The target is a nucleotidyltransferase domain-containing protein from Clostridia.

Target sequence: MAVTSLQEIRKTINSICQDDRINRIVLFGSYARGSEDDHSDIDLFIDSDRQITGFDYFELKACFEDALGCEIDLVSDVDLIPYSRIENEIRTTGVTVYER

Starting binder sequence: GEEEVRELIEEVERGPTDPAERKRVRRKALRVLHEIVRKLRDEEITEEEIELYSELIEAYQEHMPDPPWSSRKELNFLEEQLAAAREAIRRAQ

In silico complex, binder last:
């Protein structure tokens, strides 16, 4: 069953997040703003003190996509560019959905 | 298996324009990309699989425009890792 609401996203992420390296996961973009449609990707940011890279990152992406039933856009703290539009969006409109 | 990936390559190469069909094909491709990630990490990939997966990725990039940013990152990563795996096999021979 596809997950389509902030509450459902939070529940799903909390039920599957088991990697101790993850400090916080933030929902941003259209789902955080409440402007999503049936074709919107779920936008997630992961704060892991830059520990999750390479294969770990893509396996985590796969895990979230399987659980959420849709394609996501996953941004890691490793990839986040300071003062970028994405950083600003995460900071200003982001909704924390998981915190250790 | 190999046959399902070959069928997927054909579906991708047809370049579906119907939104529902494109979404279905993209979802199938995503599952295969996840399998490629796992096989590369576990070092359980054969030379035949390397070539087949490389063909899928090339077809996807040519025919399935505008993937999410992290999916584009995944495609680029897999291209690099498949090339590295191919080289590793060549050196072992």
């Amino acid at each position: 069953m596809a997950v389509t609401s902030l509450q459902e996203i939070r529940k799903t992420i909390n039920s599957i997040c088991q990697d101790d390296r993850i400090n916080r996961i933030v929902l941003f973009g259209s789902y955080a703003r409440g402007s999503e449609d049936d074709h919107s990707d779920i936008d997630l940011f992961i704060d892991s003190d830059r520990q999750i890279t390479g294969f770990d990152y893509f396996e985590l992406k796969a895990c979230f996509e399987d659980a959420l039933g849709c394609e996501i856009d996953l941004v890691s703290d490793v990839d986040l560019i300071p003062y970028s539009r994405i950083e600003n969006e995460i900071r200003t409109t982001g909704v924390t959905v998981y915190e250790r | 298996g190999e046959e399902e990936v070959r069928e997927l390559i054909e579906e991708v190469e047809r370049g579906p324009t119907d939104p529902a069909e494109r979404k279905r094909v993209r979802r199938k491709a995503l599952r295969v990309l996840h399998e490629i990630v796992r096989k590369l990490r576990d070092e359980e990939i054969t030379e035949e699989e390397i070539e087949l997966y490389s063909e899928l990725i090339e077809a996807y990039q040519e025919h399935m425009p505008d993937p999410p940013w992290s999916s584009r990152k995944e495609l680029n990563f897999l291209e690099e890792q498949l090339a590295a795996a191919r080289e590793a096999i060549r050196r072992a021979q």

The structures and binding effects described here may be plausible, but all are computed and none is measured.

## Mutant 1: F77L

F77L is computed to be strongly unfavorable. Phe77, in the binder's helix 4, lies against target Gly54, Phe55 and Phe58, whereas leucine reaches only Phe58. The binder's Arg41 also loses its salt bridge to target Asp56. A broad, flat ring probably covers this aromatic patch in a way the smaller, branched side chain cannot. The starting sequence remains the working design.

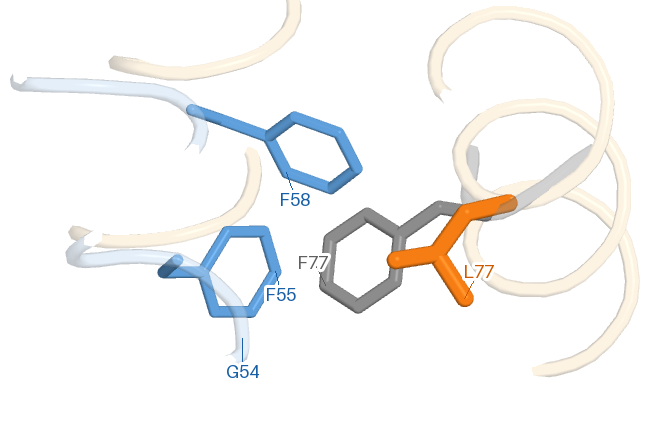
F77L beside target Gly54, Phe55 and Phe58, with the old side chain in gray, the new one in orange and target residues in blue. These views use one predicted model apiece and draw its polar contacts as dashes; only those that persist from model to model count as bonds in the text.

## Mutant 2: H34F and S70N

Together, H34F and S70N are computed to be strongly unfavorable. In helix 2, phenylalanine keeps His34's contact with target Ala62 but cannot supply its hydrogen bond to Glu65. In helix 4, Ser70 hydrogen-bonds to target Asp73 and the backbone of Ile72 and Leu74, while asparagine only grazes that strand. Both substitutions remove polar contacts, so either could be responsible, and neither is kept.

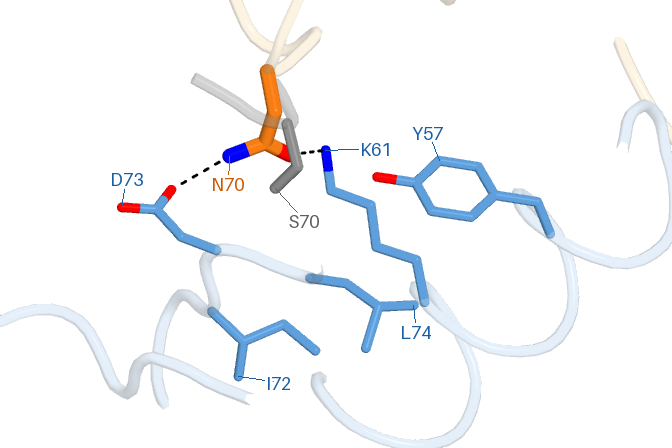
S70N near target Tyr57, Lys61, Ile72, Asp73 and Leu74.

## Mutant 3: K73H

The computed effect of K73H is strongly unfavorable. The binder's Lys73 extends from helix 4 along target Tyr57 and Phe58 and forms a salt bridge with Asp79. Histidine hydrogen-bonds to Asp79 but leaves both aromatic rings, and helix 2 loses several contacts around target Glu65. A long, flexible chain may fit here better than a short, rigid ring. Lysine stays.

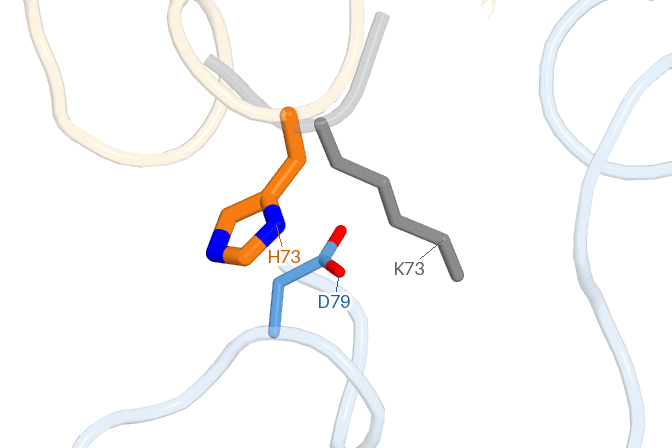
K73H and target Asp79, with the old binder laid onto the new pose.

## Mutant 4: W69H and Q81Y

Combining W69H with Q81Y is computed to be unfavorable. At the start of helix 4, histidine preserves Trp69's backbone hydrogen bond to target Asp73 but gives up its contacts with Val75 and Asp79. Further along, tyrosine touches target Phe55 just as Gln81 does. The lost tryptophan surface is the visible change, but the tyrosine could equally carry the cost. The working design is unchanged.

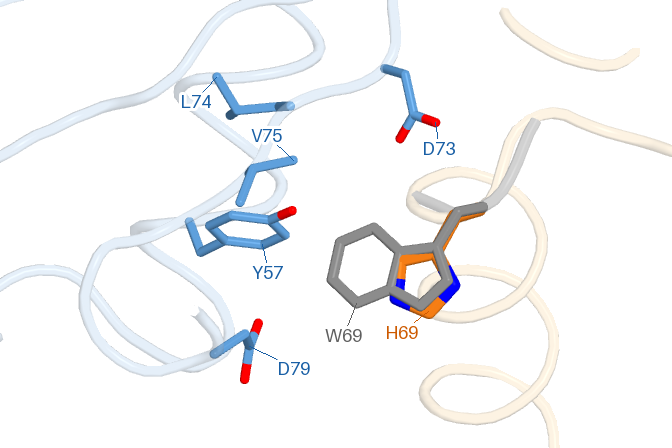
W69H with target Tyr57, Asp73, Leu74, Val75 and Asp79.

## Mutant 5: L30K

L30K is computed to be unfavorable and is dropped. Leu30, in helix 2, rests against target Glu65 and Glu71. Lysine keeps those contacts and forms salt bridges with both, but it also brings its charge close to target Lys61. That repulsion, along with the cost of stripping water from an ammonium group, may outweigh the new ion pairs.

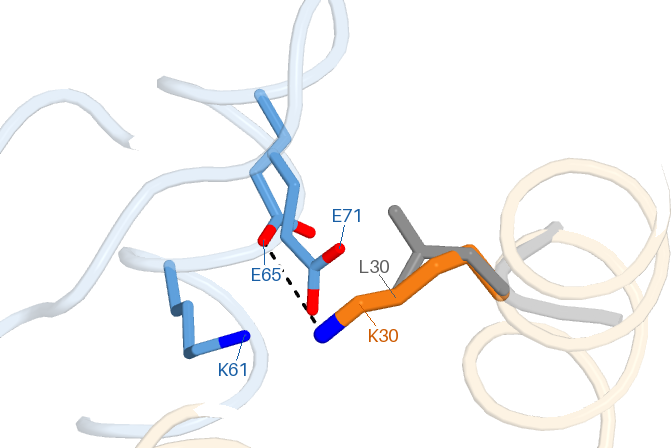
L30K among target Lys61, Glu65 and Glu71.

## Mutant 6: S71T

S71T is computed to be favorable. Ser71, in the binder's helix 4, hydrogen-bonds to target Glu71, and threonine keeps that bond while adding one to target Lys61. The extra methyl group may hold the hydroxyl in an orientation that serves both partners. Thr71 enters the working design.

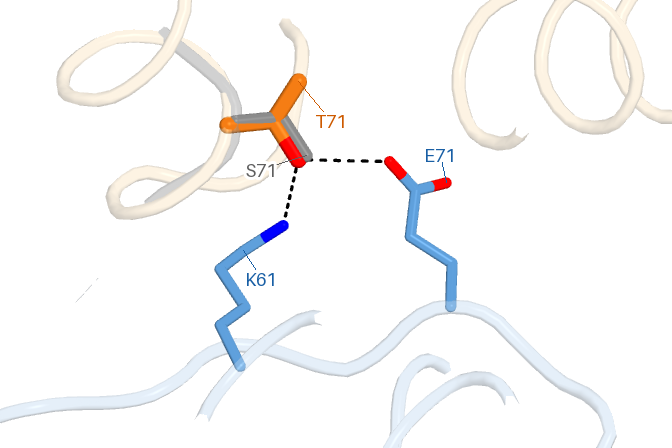
S71T with target Lys61 and Glu71.

## Mutant 7: L30R and V37L

The helix 2 pair L30R and V37L is computed to be favorable. Val37 touches only target Phe58, whereas the longer leucine spans Phe55, Phe58 and Glu59. Arg30 lies against target Glu71 without a salt bridge and loses leucine's contact with Glu65. Fuller coverage of the aromatic patch is a plausible source of the gain, though the two effects are not separated. Both substitutions are carried forward.

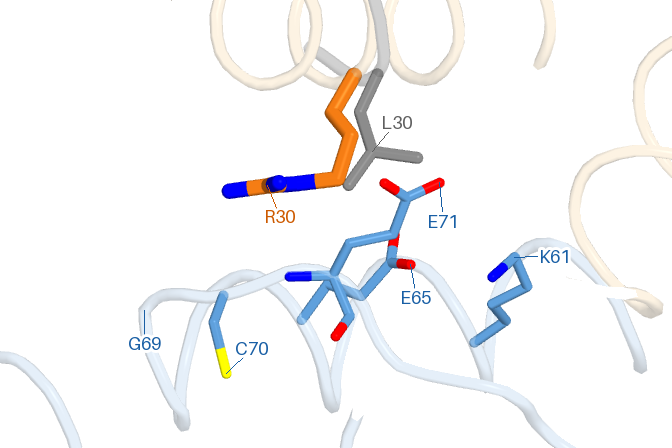
L30R near target Lys61, Glu65, Gly69, Cys70 and Glu71.

## Mutant 8: F77M

For F77M, the computed effect is unfavorable. Methionine in the binder still meets target Phe55 and Phe58 but misses Gly54, and the salt bridge from binder Arg41 to target Asp56 disappears again. Both aliphatic replacements lose Gly54, which suggests that the ring is suited to the flat space a glycine leaves. Phe77 is retained.

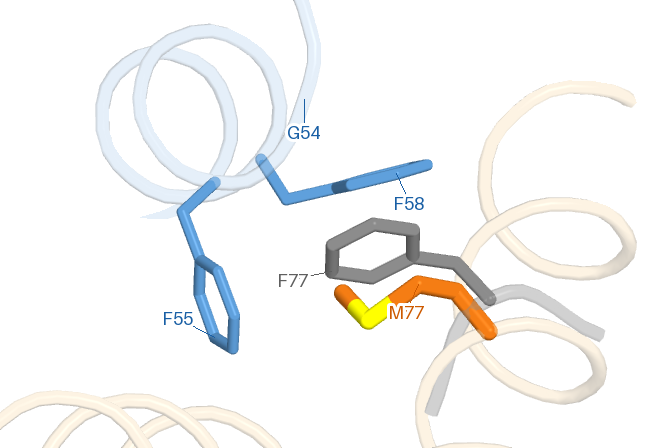
F77M against target Gly54, Phe55 and Phe58.

## Mutant 9: E10A and W69G

E10A with W69G is computed to be about neutral. Position 10, in helix 1, has no lasting contact with the target as either residue. Glycine at 69 loses the contacts with target Val75 and Asp79 and only brushes Asp73. The contacts do not explain why so much can go at no apparent cost; Trp69 may contribute less than its size suggests. Neither substitution is adopted.

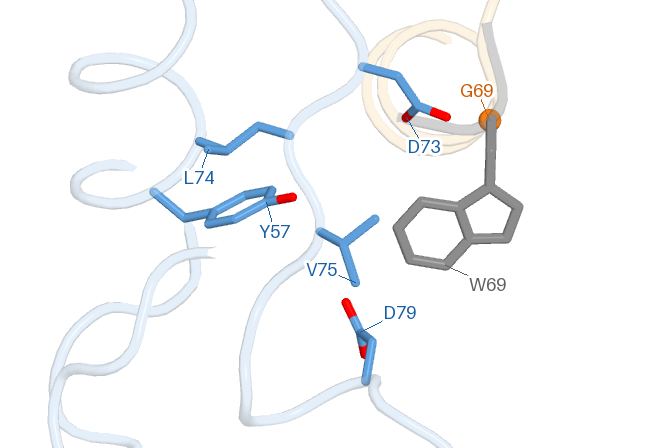
W69G with target Tyr57, Asp73, Leu74, Val75 and Asp79.

## Mutant 10: R30K and S70A

The mutant carrying R30K and S70A is computed to be strongly unfavorable. Lysine at binder position 30 contacts target Glu65 in place of Glu71. Alanine at 70 retains the backbone hydrogen bond to target Asp73 but, lacking a hydroxyl, loses the side-chain bonds to Lys61, Asp73 and the Leu74 backbone. That loss looks costly, but lysine at 30 has already fared poorly alone and may share the blame. Arg30 and Ser70 stay.

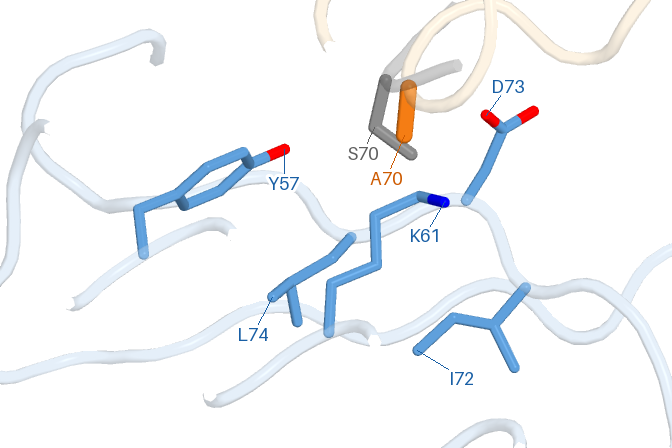
S70A beside target Tyr57, Lys61, Ile72, Asp73 and Leu74.

## Mutant 11: P68H

P68H is computed to be unfavorable. Pro68, in the loop before helix 4, sits against target Glu71 and Asp73. Histidine keeps both contacts and adds a hydrogen bond to target Asp41, while the binder's Ser70 loses its bond to target Lys61. Proline's rigidity may help position the start of the helix and be worth more than the added bond. The working design keeps it.

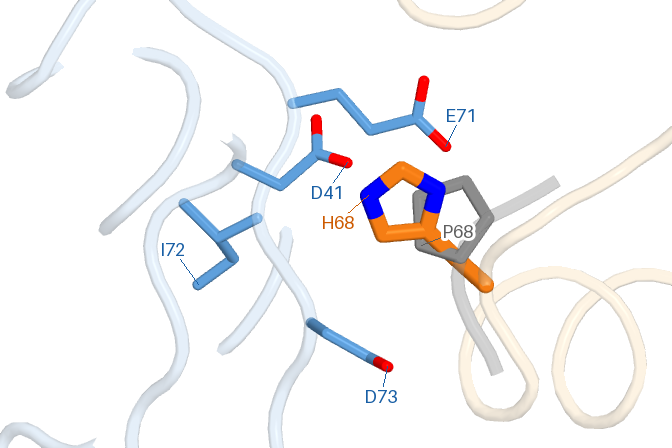
P68H near target Asp41, Glu71, Ile72 and Asp73.

## Mutant 12: K73M and E74M

In combination, K73M and E74M are computed to make little difference. Met73 in the binder keeps the contact with target Phe58 but gives up the salt bridge to Asp79. Met74 touches Phe58 as glutamate does and also lies along target Lys61. Either the salt bridge matters little or a gain at 74 offsets its loss. The pair is not carried forward.

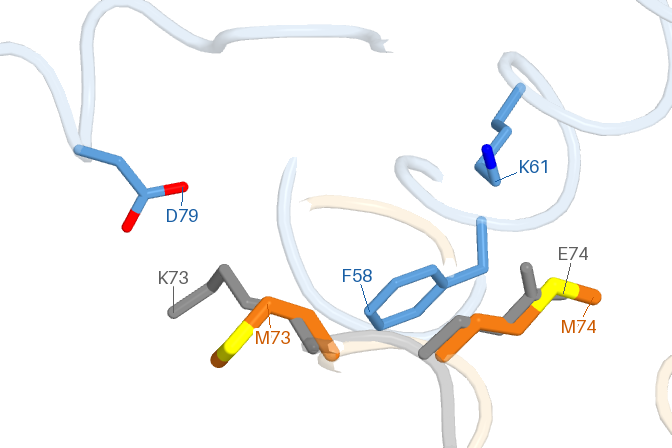
K73M and E74M with target Phe58, Lys61 and Asp79.

## Mutant 13: L37R and R41N

L37R plus R41N is computed to be strongly unfavorable. On helix 2, Arg37 retains leucine's contacts and adds a salt bridge to target Glu59. The shorter, neutral Asn41 touches only target Phe55, giving up Arg41's salt bridges to Asp56 and Glu59. The cost may come from those lost pairs, from placing a charge against the aromatic patch, or from both. Leu37 and Arg41 remain.

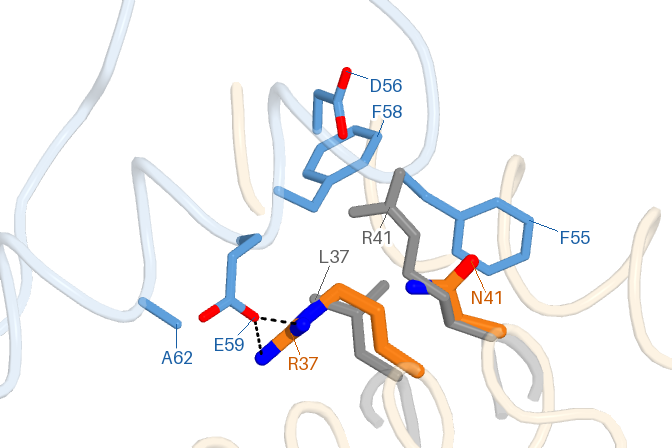
L37R and R41N facing target Phe55, Asp56, Phe58, Glu59 and Ala62.

## Mutant 14: R26K and H34M

The computed result for R26K with H34M is unfavorable. In helix 2, Lys26 forms a salt bridge with target Glu71, which Arg26 scarcely reaches in the working design. Met34 stays against target Ala62 but loses histidine's hydrogen bonds to Glu65 and Asp66. As in mutant 2, a nonpolar residue at 34 accompanies a decline, hinting that these acids want a donor, though neither mutant isolates it. Both substitutions are discarded.

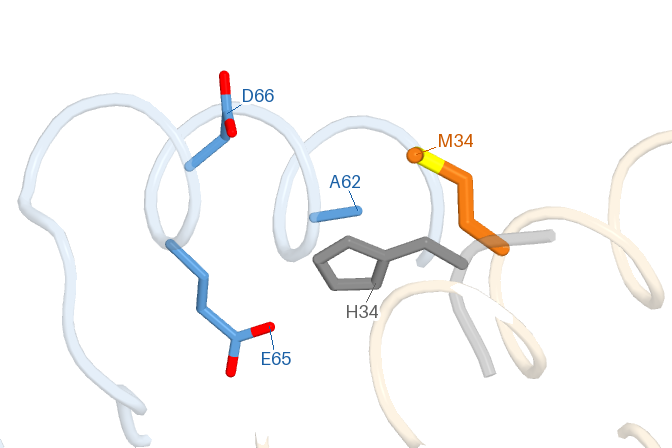
H34M beside target Ala62, Glu65 and Asp66.

## Mutant 15: L33R and E74M

L33R paired with E74M is computed to be favorable. Leu33, in helix 2, has no persistent target contact, while arginine reaches target Glu71 and forms a salt bridge. Met74 again lies against target Phe58 and Lys61. The pair plausibly adds charge complementarity and takes an acid away from an aromatic surface, but neither substitution is tested alone. Both join the working design.

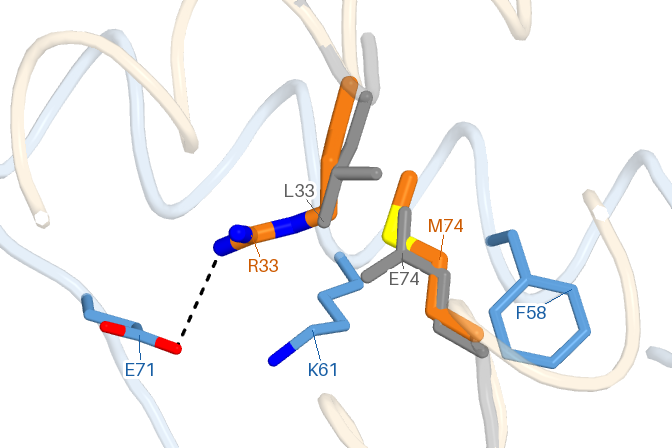
E74M and L33R with target Phe58, Lys61 and Glu71.

## Mutant 16: R41K and W69Q

R41K and W69Q together are computed to be roughly neutral. The binder's Lys41 keeps the contact with target Phe55 and the salt bridge to Glu59, losing the one to Asp56. Gln69 makes only a glancing contact with target Asp73. This suggests that either long basic side chain can serve at 41 and, as in mutant 9, that the tryptophan is dispensable. The working design stays as it is.

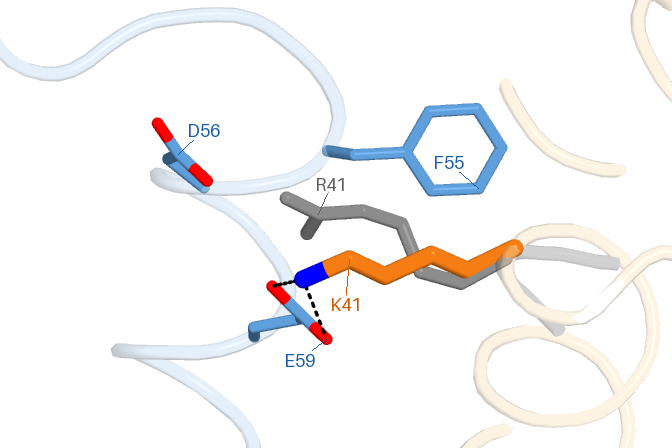
R41K near target Phe55, Asp56 and Glu59.

## Mutant 17: R30M

On its own, R30M is computed to have essentially no effect. The binder's Arg30 now lies along target Glu65, Cys70 and Glu71, and methionine touches the same residues. In this design, the position appears to contribute through its long side chain more than its charge. Arg30 is kept.

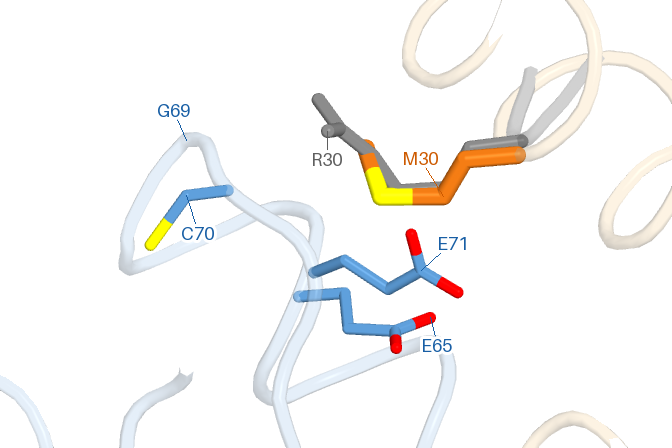
R30M against target Glu65, Gly69, Cys70 and Glu71.

## Mutant 18: R30M and S70Y

When R30M is joined by S70Y, the result is computed to be unfavorable. Met30 again preserves its contacts, and its neutrality alone points to S70Y as the cause. Tyrosine hydrogen-bonds to target Asp41 but abandons serine's bonds to Lys61, Asp73 and Leu74. The binder's Pro68 and Trp69 also lose contacts with the target, suggesting that the ring is too bulky for this site. Neither substitution is kept.

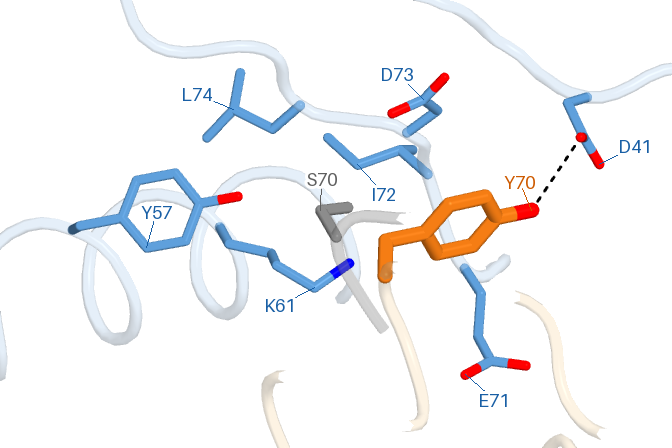
S70Y among target Asp41, Tyr57, Lys61, Glu71, Ile72, Asp73 and Leu74.

## Mutant 19: L37Y and K73Y

L37Y with K73Y is computed to be strongly unfavorable. The binder's Tyr37 keeps leucine's contacts and adds a hydrogen bond to target Glu59. Tyr73 leaves target Phe58 and Asp79 for Tyr57 and the Gly54 backbone, and binder Arg33 loses its salt bridge to target Glu71. The new rings may crowd the interface and shift the binder, though their separate effects are unknown. The working design is unchanged.

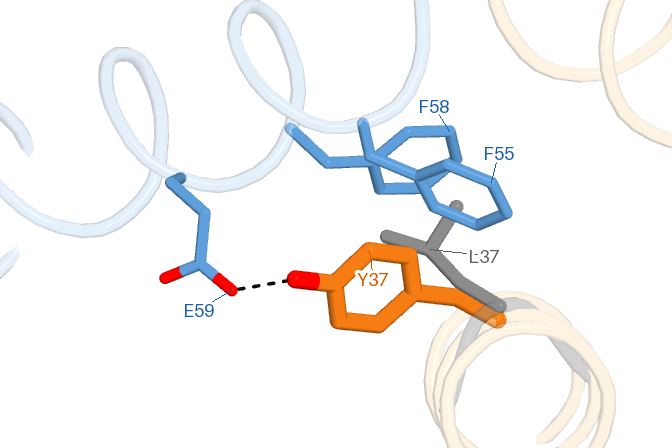
L37Y with target Phe55, Phe58 and Glu59, the old binder laid onto the new pose.

## The final design

The best design is mutant 15, which carries L30R, L33R, V37L, S71T and E74M. It is computed to be much more favorable than the start, and its interface is predicted with confidence.

Final binder sequence: GEEEVRELIEEVERGPTDPAERKRVRRKARRVRHEILRKLRDEEITEEEIELYSELIEAYQEHMPDPPWSTRKMLNFLEEQLAAAREAIRRAQ

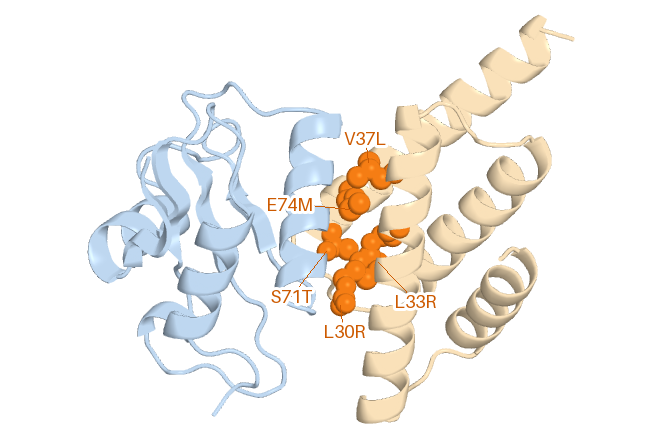
The whole final complex, with the target in pale blue, the binder in pale orange and the side chains that differ from the start as orange spheres.

## What this target wants from a binder

The predictions favor nonpolar coverage of target Gly54, Phe55 and Phe58. Binder Phe77 has the clearest support, since both leucine and methionine do worse. Leu37 and Met74 extend that coverage, although each arrives with a partner substitution. At binder position 73, a long, flexible chain that reaches Phe58 appears preferable to a ring.

Around target Lys61 and the nearby strand, the predictions favor small hydroxyl side chains: serine at binder position 70 and threonine at 71, preceded by proline at 68. Every mutant that replaces Ser70 fares worse, whereas Trp69 seems comparatively free to vary.

The surrounding acids appear best met by a long basic residue at binder position 41 for target Glu59, a donor such as His34 for Glu65 and Asp66, and Arg33 for Glu71, though the evidence for each comes from paired substitutions. Binder position 30 accepts arginine or methionine, but lysine is best avoided, perhaps because target Lys61 is close. An added salt bridge or hydrogen bond is not enough on its own: the predictions favor those that leave the aromatic patch covered and the start of helix 4 seated against the target's strand.